A surface that mixes charged and greasy side chains poses a double problem: a binder must cover the hydrocarbon while leaving each charge either a partner or access to water. The site considered here, on the ATP-binding protein of a branched-chain amino acid transport system from Actinomycetota, is such a surface. The binder is a minibinder of 70 residues.

Target sequence: MPMLEVENLSVVYGGIRAVRNLSFHVNEGEVVTILGANGAGKSSTMNAVMGLAPSDPSSSIRFNGTAVEKLPTEKISKLGMTLTPEGRRVFPQLTVEENLRMGAISLGRRGSAAELKESAFTRFPILAQRRTQFAGTLSGGEQQQLAIARSLMSAPRLLLLDEPSLGLAPQVVEFIFDLLKQLSEEGVTILLVEQNVDQALAIADRGYVLASGELQLEGKATDLRASSGIERAYLGLGAV

Starting binder sequence: MMTKEEKKKRTKESIKKLNEAIRKREIKSIEKEGEFIIIKFKDGSQIIVLIYPDEEDDITIIKWVLLPAQ

Backbone model:
């Protein structure tokens, strides 16, 4: 049984149908990527899964067999699904350590906040060095690391990431993708939304390519890397 | 590095601004979640209050953030 199972997802967002009858799944321990150009429906899909955007009543979203399409985001998070949103969204008036502690709000009984914080400082040495610094004074790359570290403070069973590499220097992008691969090897299940096809497919097991709110291609990452259909989907020409 | 008096001043200012934020809204509920106090408002926004000791200066730090309605 898949960890996340989405069937016939349709989302009206900002007055348009951003996602149309999308079905996909994520198995435990997988890295799955959703690819597409801006406006393809990637963020709308992530928001709908997390209860941040309404889904059409025909839509079904199940997490570990539990229907979540009618749950508030707070309850979805307590089940172990955590979104690292686009734009980092750190609390600039709080320190690095305080931002990390905010991530444990939905932790419940899945772990120890103290142990997770020490693990975060080990995994992200720059955050340990800047632990008492206000998050607003961090570089964009450091803020992205903090956003991911904060999400890990909830001990997520499924980590959703919305374009975590956007606008970052190549060295930081490489670090982030290496980190995501390492997390997957440690048993974290990952759903990754990205425009950066090569980097995303390099760490993913499977992918889904969206265009204009509709699924164009899906398959193993290796098959997708060999396909010409991704370029066509990004240009709006449809899959071969 | 902030002194003890600077930390106390910031906490006092933080509480004053918290009162202003609360006065602008109608409270739906106040909940405790682990170490956090969560003030939920009828408009769907919420305030998360962080309360923790500063062992170095033997004082209690109080901070908060506003999560606007989505």
């Amino acid at each position: 049984m898949p960890m996340l199972e989405v069937e016939n997802l349709s989302v009206v967002y900002g007055g348009i149908r951003a996602v149309r009858n999308l079905s996909f799944h994520v198995n435990e321990g997988e890295v799955v990527t959703i690819l597409g150009a801006n406006g393809a429906g990637k963020s709308s899909t992530m928001n709908a899964v997390m209860g941040l955007a309404p889904s059409d009543p025909s839509s079904s979203i199940r997490f570990n067999g539990t229907a979540v399409e009618k749950l508030p985001t707070e309850k979805i998070s307590k089940l172990g699904m955590t979104l690292t949103p686009e734009g980092r969204r750190v609390f600039p008036q709080l320190t690095v350590e305080e931002n990390l502690r905010m991530g444990a709000i939905s932790l419940g009984r899945r772990g120890s906040a103290a142990e997770l914080k020490e693990s975060a400082f080990t995994r992200f040495p720059i955050l340990a060095q800047r632990r008492t610094q206000f998050a607003g004074t961090l570089s964009g790359g450091e803020q992205q690391q903090l956003a991911i570290a904060r999400s890990l403070m909830s001990a997520p069973r499924l980590l959703l990431l919305d374009e975590p590499s956007l606008g970052l220097a190549p060295q930081v992008v490489e670090f982030i993708f290496d980190l995501l691969k390492q997390l997957s090897e440690e048993g974290v299940t990952i759903l990754l939304v990205e425009q950066n096809v090569d980097q995303a497919l390099a760490i993913a097991d499977r992918g889904y390519v969206l265009a204009s709110g509709e699924l164009q291609l899906e398959g193993k990452a290796t098959d997708l890397r060999a396909s010409s259909g991704i370029e066509r989907a990004y240009l709006g020409l449809g899959a071969v | 590095m902030m002194t003890k008096e600077e930390k106390k001043k910031r906490t006092k200012e933080s509480i004053k601004k918290l009162n202003e934020a609360i006065r602008k809204r109608e409270i739906k509920s106040i909940e405790k979640e682990g170490e956090f106090i969560i003030i939920k408002f009828k408009d769907g926004s919420q305030i998360i209050v962080l309360i923790y000791p500063d062992e170095e200066d033997d004082i209690t730090i109080i901070k908060w953030v506003l999560l606007p309605a989505q």

In the starting design, the binder's β-strands lay F36, I48, L50, V65 and L67 over a patch that includes the target's F91, L94, M102 and I105. Around it, the target's E74, K78, E98 and R101 form salt bridges with the binder. All structures and binding effects described here come from computation, and none from experiment. Each trial makes one or more replacements in the parent, the best design up to that point.

Trial 1 makes the replacement L50→E on the binder's third strand, where leucine packs against the target's E98 and M102. Relative to the parent, the predicted affinity is greatly lowered. The model finds no reliable bound arrangement. Glutamate would bring a negative charge into a sheltered spot beside the target's own E98, so repulsion and the cost of shedding water are likely causes.

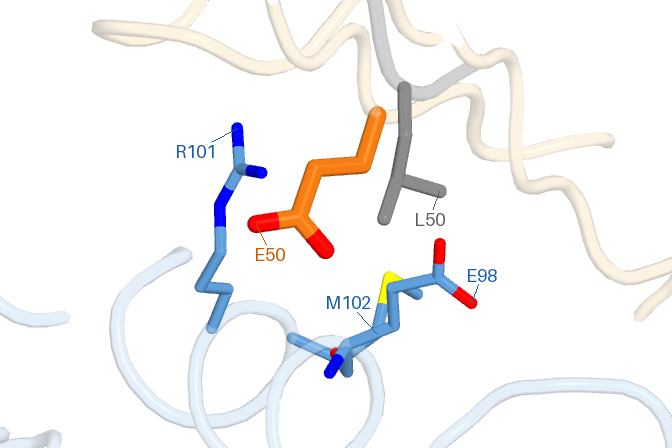
L50→E, laid onto the parent's pose near target E98, R101 and M102, with the old side chain gray, the new one orange and the target's residues blue. These views use one predicted model apiece and draw its polar contacts as dashes; the text counts only contacts that most of the models share.

Trial 2 combines K40→R and P53→H. The binder's K40 forms a salt bridge with target E74, while P53 has no lasting contact. This variant is expected to bind much more strongly, and it becomes the parent. R40 keeps the bridge, and H53 makes no steady contact. Elsewhere, binder F36, I38 and L50 gain packing against target A104, I105 and R101, respectively, while binder K63 loses its bridge to target E98. Arginine offers a broader hydrogen-bonding group, and removing proline may relax the third strand, but neither replacement can be credited alone.

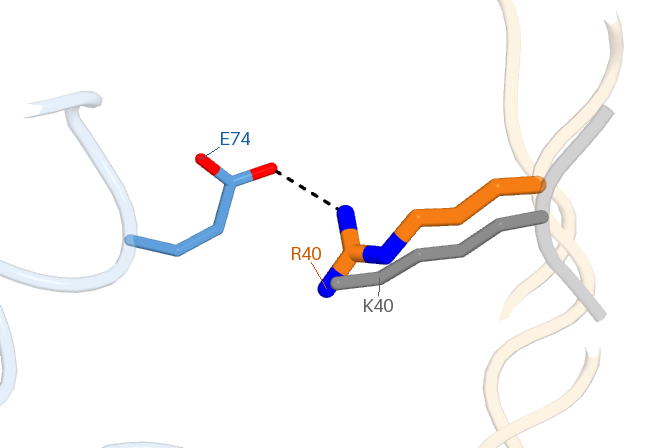
K40→R beside target E74.

Trial 3 tests K63→N on the fourth strand, where lysine rests against target L94 and E98. The prediction is a better binder, and the replacement is carried forward. N63 touches only L94, and binder V65 loses a contact with target M102. The contacts do not explain the gain, although a lysine that no longer forms its salt bridge may be costly to keep at an interface.

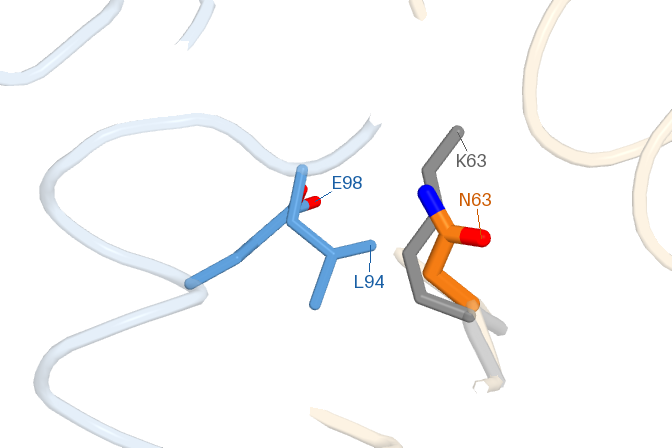
K63→N near target L94 and E98.

Trial 4 turns to the binder's first helix with R10→T. In the parent, this arginine hydrogen-bonds to the backbone of target Q93, forms a salt bridge with E98 and packs against F134. The variant loses a great deal of predicted affinity. Threonine holds no contact with the target, and binder M2 comes away from F134. Binder N63 gains a hydrogen bond to E98, apparently a poor substitute for a long, positively charged side chain.

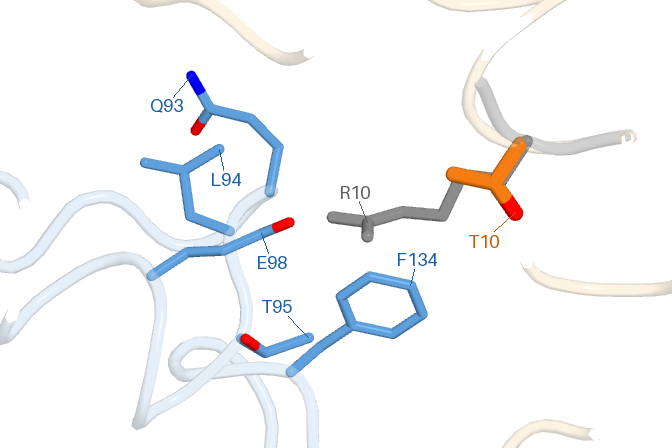
R10→T near target Q93, E98 and F134.

Trial 5 places valine at the same position, R10→V, again removing the arginine that meets target Q93, E98 and F134. Under this replacement, the computed affinity moves sharply downward. Valine also fails to engage the target, and binder N63 again bonds to E98. Exchanging threonine's hydroxyl for a methyl evidently supplies neither reach nor charge.

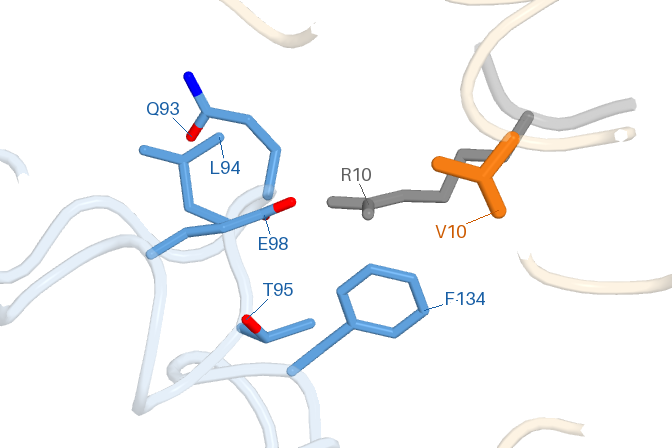
R10→V near target Q93, E98 and F134.

Trial 6 brings together I38→M, H53→L and N63→K. Binder I38 packs against target I105, H53 grazes R101, and N63 rests on L94. Relative to the parent, the modelled affinity is greatly lowered, and no convincing complex forms. Restoring lysine reverses the favorable step of trial 3, but earlier designs docked with that lysine, so the other replacements probably contribute.

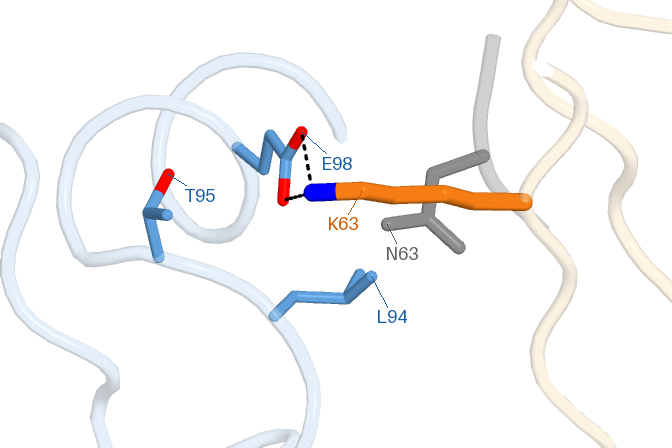
N63→K near target L94, T95 and E98.

Trial 7 comprises E33→L, L50→T and H53→Y. Binder E33 pairs with target K78, L50 lies against E98, R101 and M102, and H53 just reaches R101. The variant is predicted to show far weaker binding than the parent. Its position on the target is unresolved. Leucine cannot keep the salt bridge, and threonine is smaller and more polar than the central leucine it replaces; either change could be responsible.

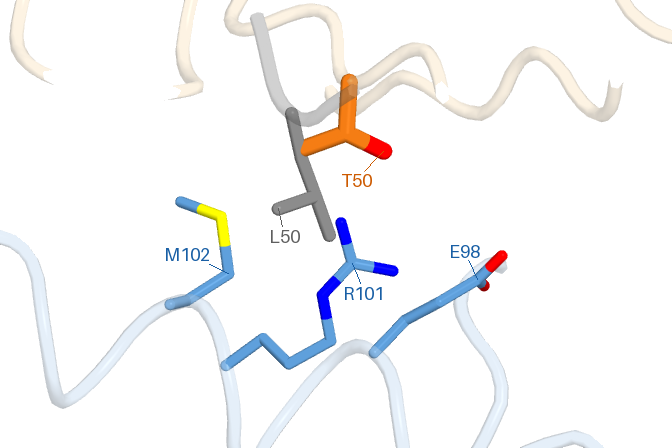
L50→T near target E98, R101 and M102.

Trial 8 pairs E35→Y with L67→M. From a binder loop, E35 forms a salt bridge with target R101, while L67 packs against F91. The prediction is a much worse binder, with no dependable docking geometry. Depriving R101 of its acidic partner is a plausible cause, though the more flexible methionine may share the blame.

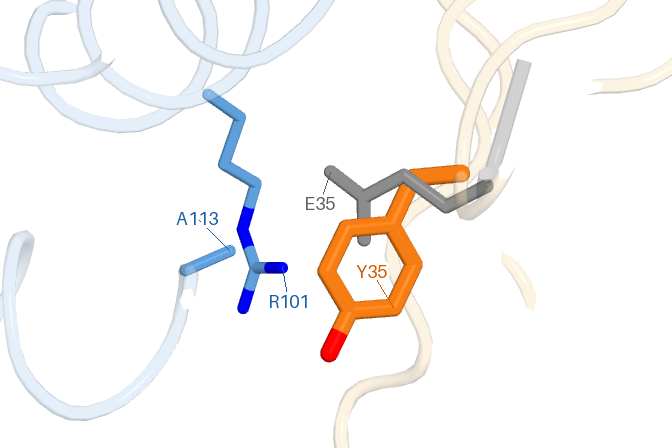
E35→Y, laid onto the parent's pose near target R101 and A113.

Trial 9 introduces R10→S, a small polar residue in place of the arginine that touches target Q93, E98 and F134. The variant loses predicted affinity. Serine makes no lasting contact, and binder N63 bonds to E98. The loss is milder than with threonine or valine, which the contacts do not account for; possibly the helix tolerates an unbranched side chain better than a β-branched one.

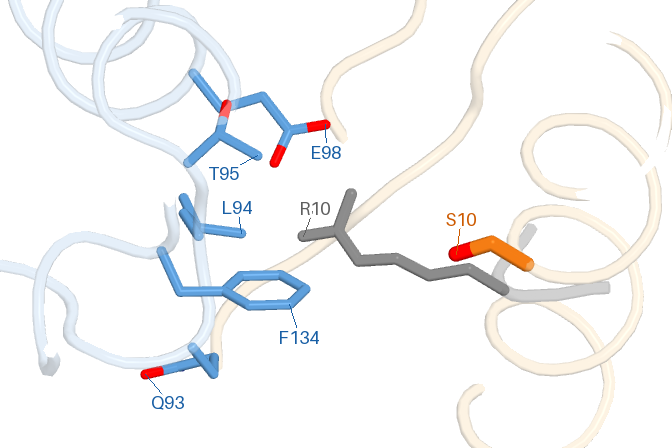
R10→S near target Q93, E98 and F134.

Trial 10 makes R10→W, putting a large aromatic side chain where arginine engages target Q93, E98 and F134. Here the computed affinity moves steeply downward. Tryptophan still packs against F134, but both polar interactions are gone. Binder N63 bonds to E98, and binder F36 leaves target A104. Bulk alone seems insufficient: the position apparently needs arginine's charge and hydrogen-bond donors as well.

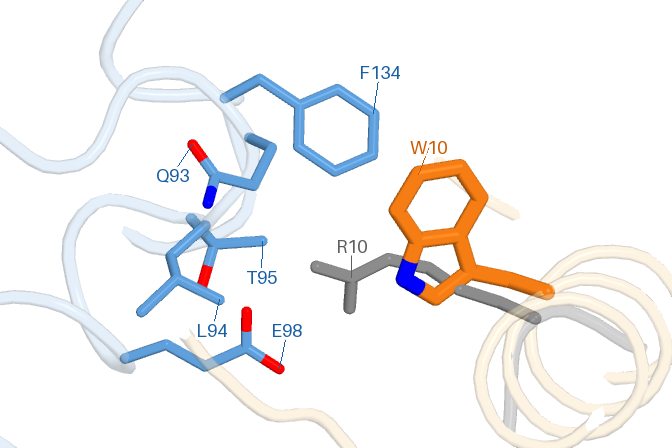
R10→W near target Q93, E98 and F134.

Trial 11 combines L50→Q, E56→N and Q70→I. Binder L50 packs against target E98, R101 and M102, E56 has no steady partner, and Q70 brushes L52 and T73. Relative to the parent, the expected affinity is much reduced, and the model cannot place the binder with confidence. Glutamine is the main suspect, since the other positions are peripheral. If it is responsible, even an uncharged polar group is unwelcome at binder position 50.

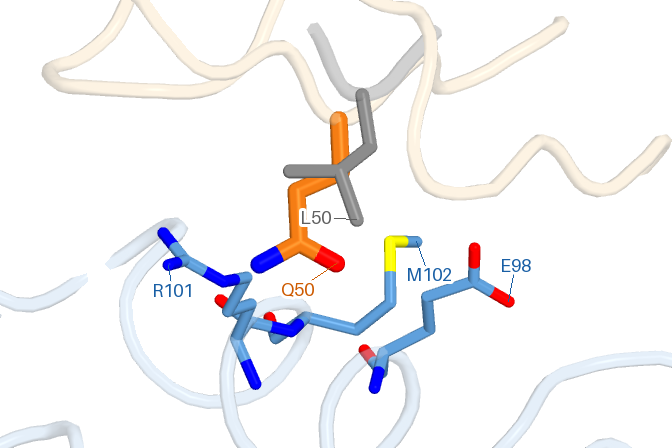
L50→Q, laid onto the parent's pose near target E98, R101 and M102.

Trial 12 makes F36→L, R40→K and W64→F. Binder F36 covers target R101, M102, A104 and I105, R40 pairs with E74, and W64 skims Q93 and L94. The variant is expected to bind about as well as the parent, which is retained. L36 keeps only M102 and I105, K40 preserves the salt bridge, and F64 remains marginal, now also grazing M102. Binder V65 regains its contact with M102. These conservative replacements may each be harmless, or their effects may cancel.

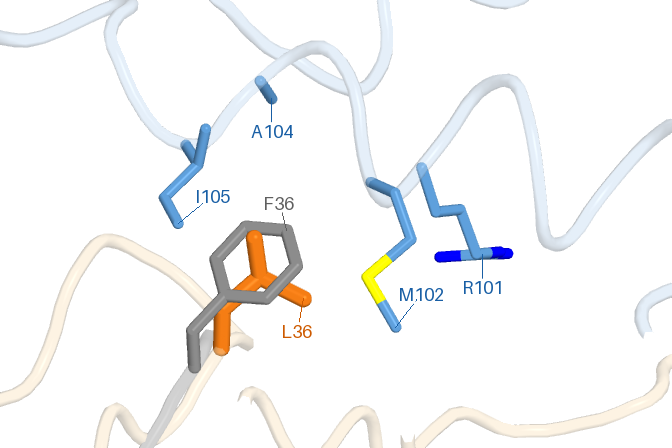
F36→L near target R101, M102, A104 and I105.

Trial 13 joins M2→F and L67→E. Binder M2 lies against target F134, and L67 against F91. The prediction is a far worse binder. F2 still packs against F134, whereas E67 scarcely meets F91. A carboxylate beside an aromatic ring is the likelier liability, although the phenylalanine is not tested separately.

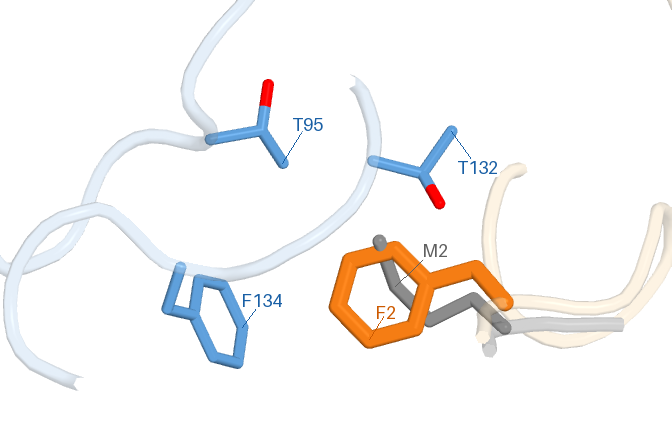
M2→F near target T95, T132 and F134.

Trial 14 combines F36→L, N63→Q and V65→I. Binder F36 spans target R101, M102, A104 and I105, N63 touches L94, and V65 packs against F91 and L94. The variant gains predicted affinity and becomes the parent. L36 keeps M102 and I105, Q63 stays on L94, and I65 adds M102 to valine's partners. Binder E33 now packs against target I105 and hydrogen-bonds to the backbone of G108, while binder L67 leaves F91. Isoleucine's extra carbon may fill the hydrophobic patch better, but the gain belongs to the replacements as a set.

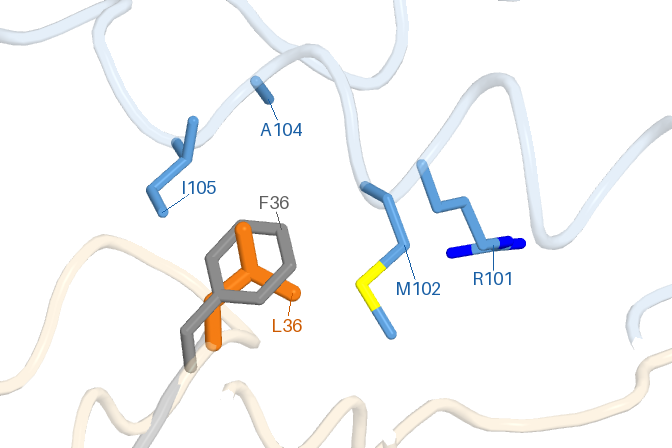
F36→L beside target R101, M102, A104 and I105.

Trial 15 comprises K24→N, Q63→N and Q70→N. Binder K24 has no regular contact, Q63 packs against target L94, and Q70 lightly touches L52. Under these replacements, the modelled affinity moves downward. The asparagines behave much like the residues they replace, but binder L50 loses its packing against target M102. The shorter side chain at position 63 may shift the sheet slightly, though an effect of the other changes cannot be excluded.

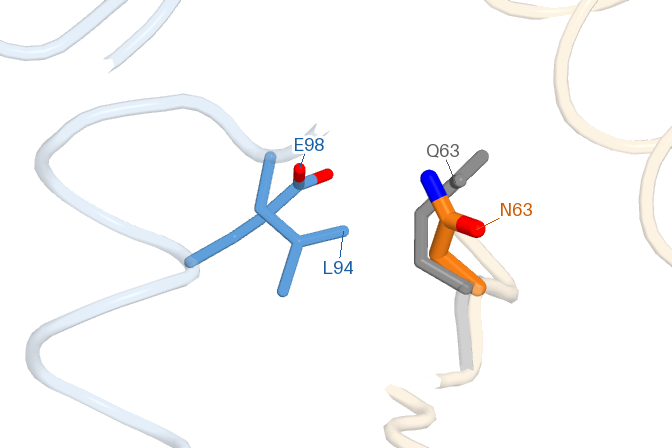
Q63→N near target L94 and E98.

Trial 16 makes R10→P, E35→W and R40→G. Binder R10 engages target Q93, E98 and F134, E35 pairs with R101, and R40 pairs with E74. Relative to the parent, the predicted affinity is greatly lowered, and no trustworthy complex emerges. Each replacement removes a salt bridge, while proline in a helix and glycine in a strand may also destabilize the binder's fold.

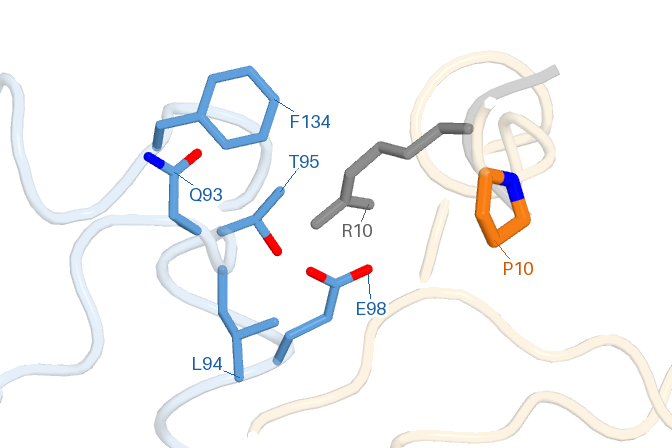
R10→P, laid onto the parent's pose near target Q93, E98 and F134.

The best design overall is that of trial 14, which carries F36→L, K40→R, P53→H, K63→Q and V65→I relative to the start. It is predicted to bind far better than the starting design, with a confidently modelled interface.

Final binder sequence: MMTKEEKKKRTKESIKKLNEAIRKREIKSIEKEGELIIIRFKDGSQIIVLIYHDEEDDITIIQWILLPAQ

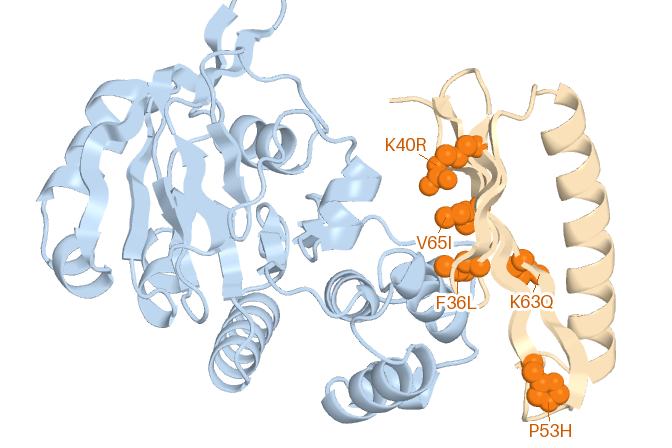
The final complex, with the target pale blue, the binder pale orange and the side chains that differ from the start as orange spheres.

For this target, the predictions favor a hydrophobic center with matched charges around it. Binder L36, I38, I48, L50 and I65 supply aliphatic side chains to the patch formed by target F91, L94, M102 and I105, while binder M2 covers target F134 and Y52 hydrogen-bonds to target E98. Binder position 10 favors arginine, which serves the target's Q93 backbone, E98 and F134 at once; short side chains and tryptophan all fall short of it.

At the rim, the favored design sets acidic E33 and E35 opposite target K78 and R101, and a basic residue at position 40 opposite target E74. Binder position 63 prefers a neutral amide to lysine, with glutamine in the best combination. The clearest things to avoid are an acid at binder position 50 and the loss of R10. Trials with several replacements also argue, less firmly, against other polar residues at 50, an acid at 67 and the removal of the rim's salt bridges.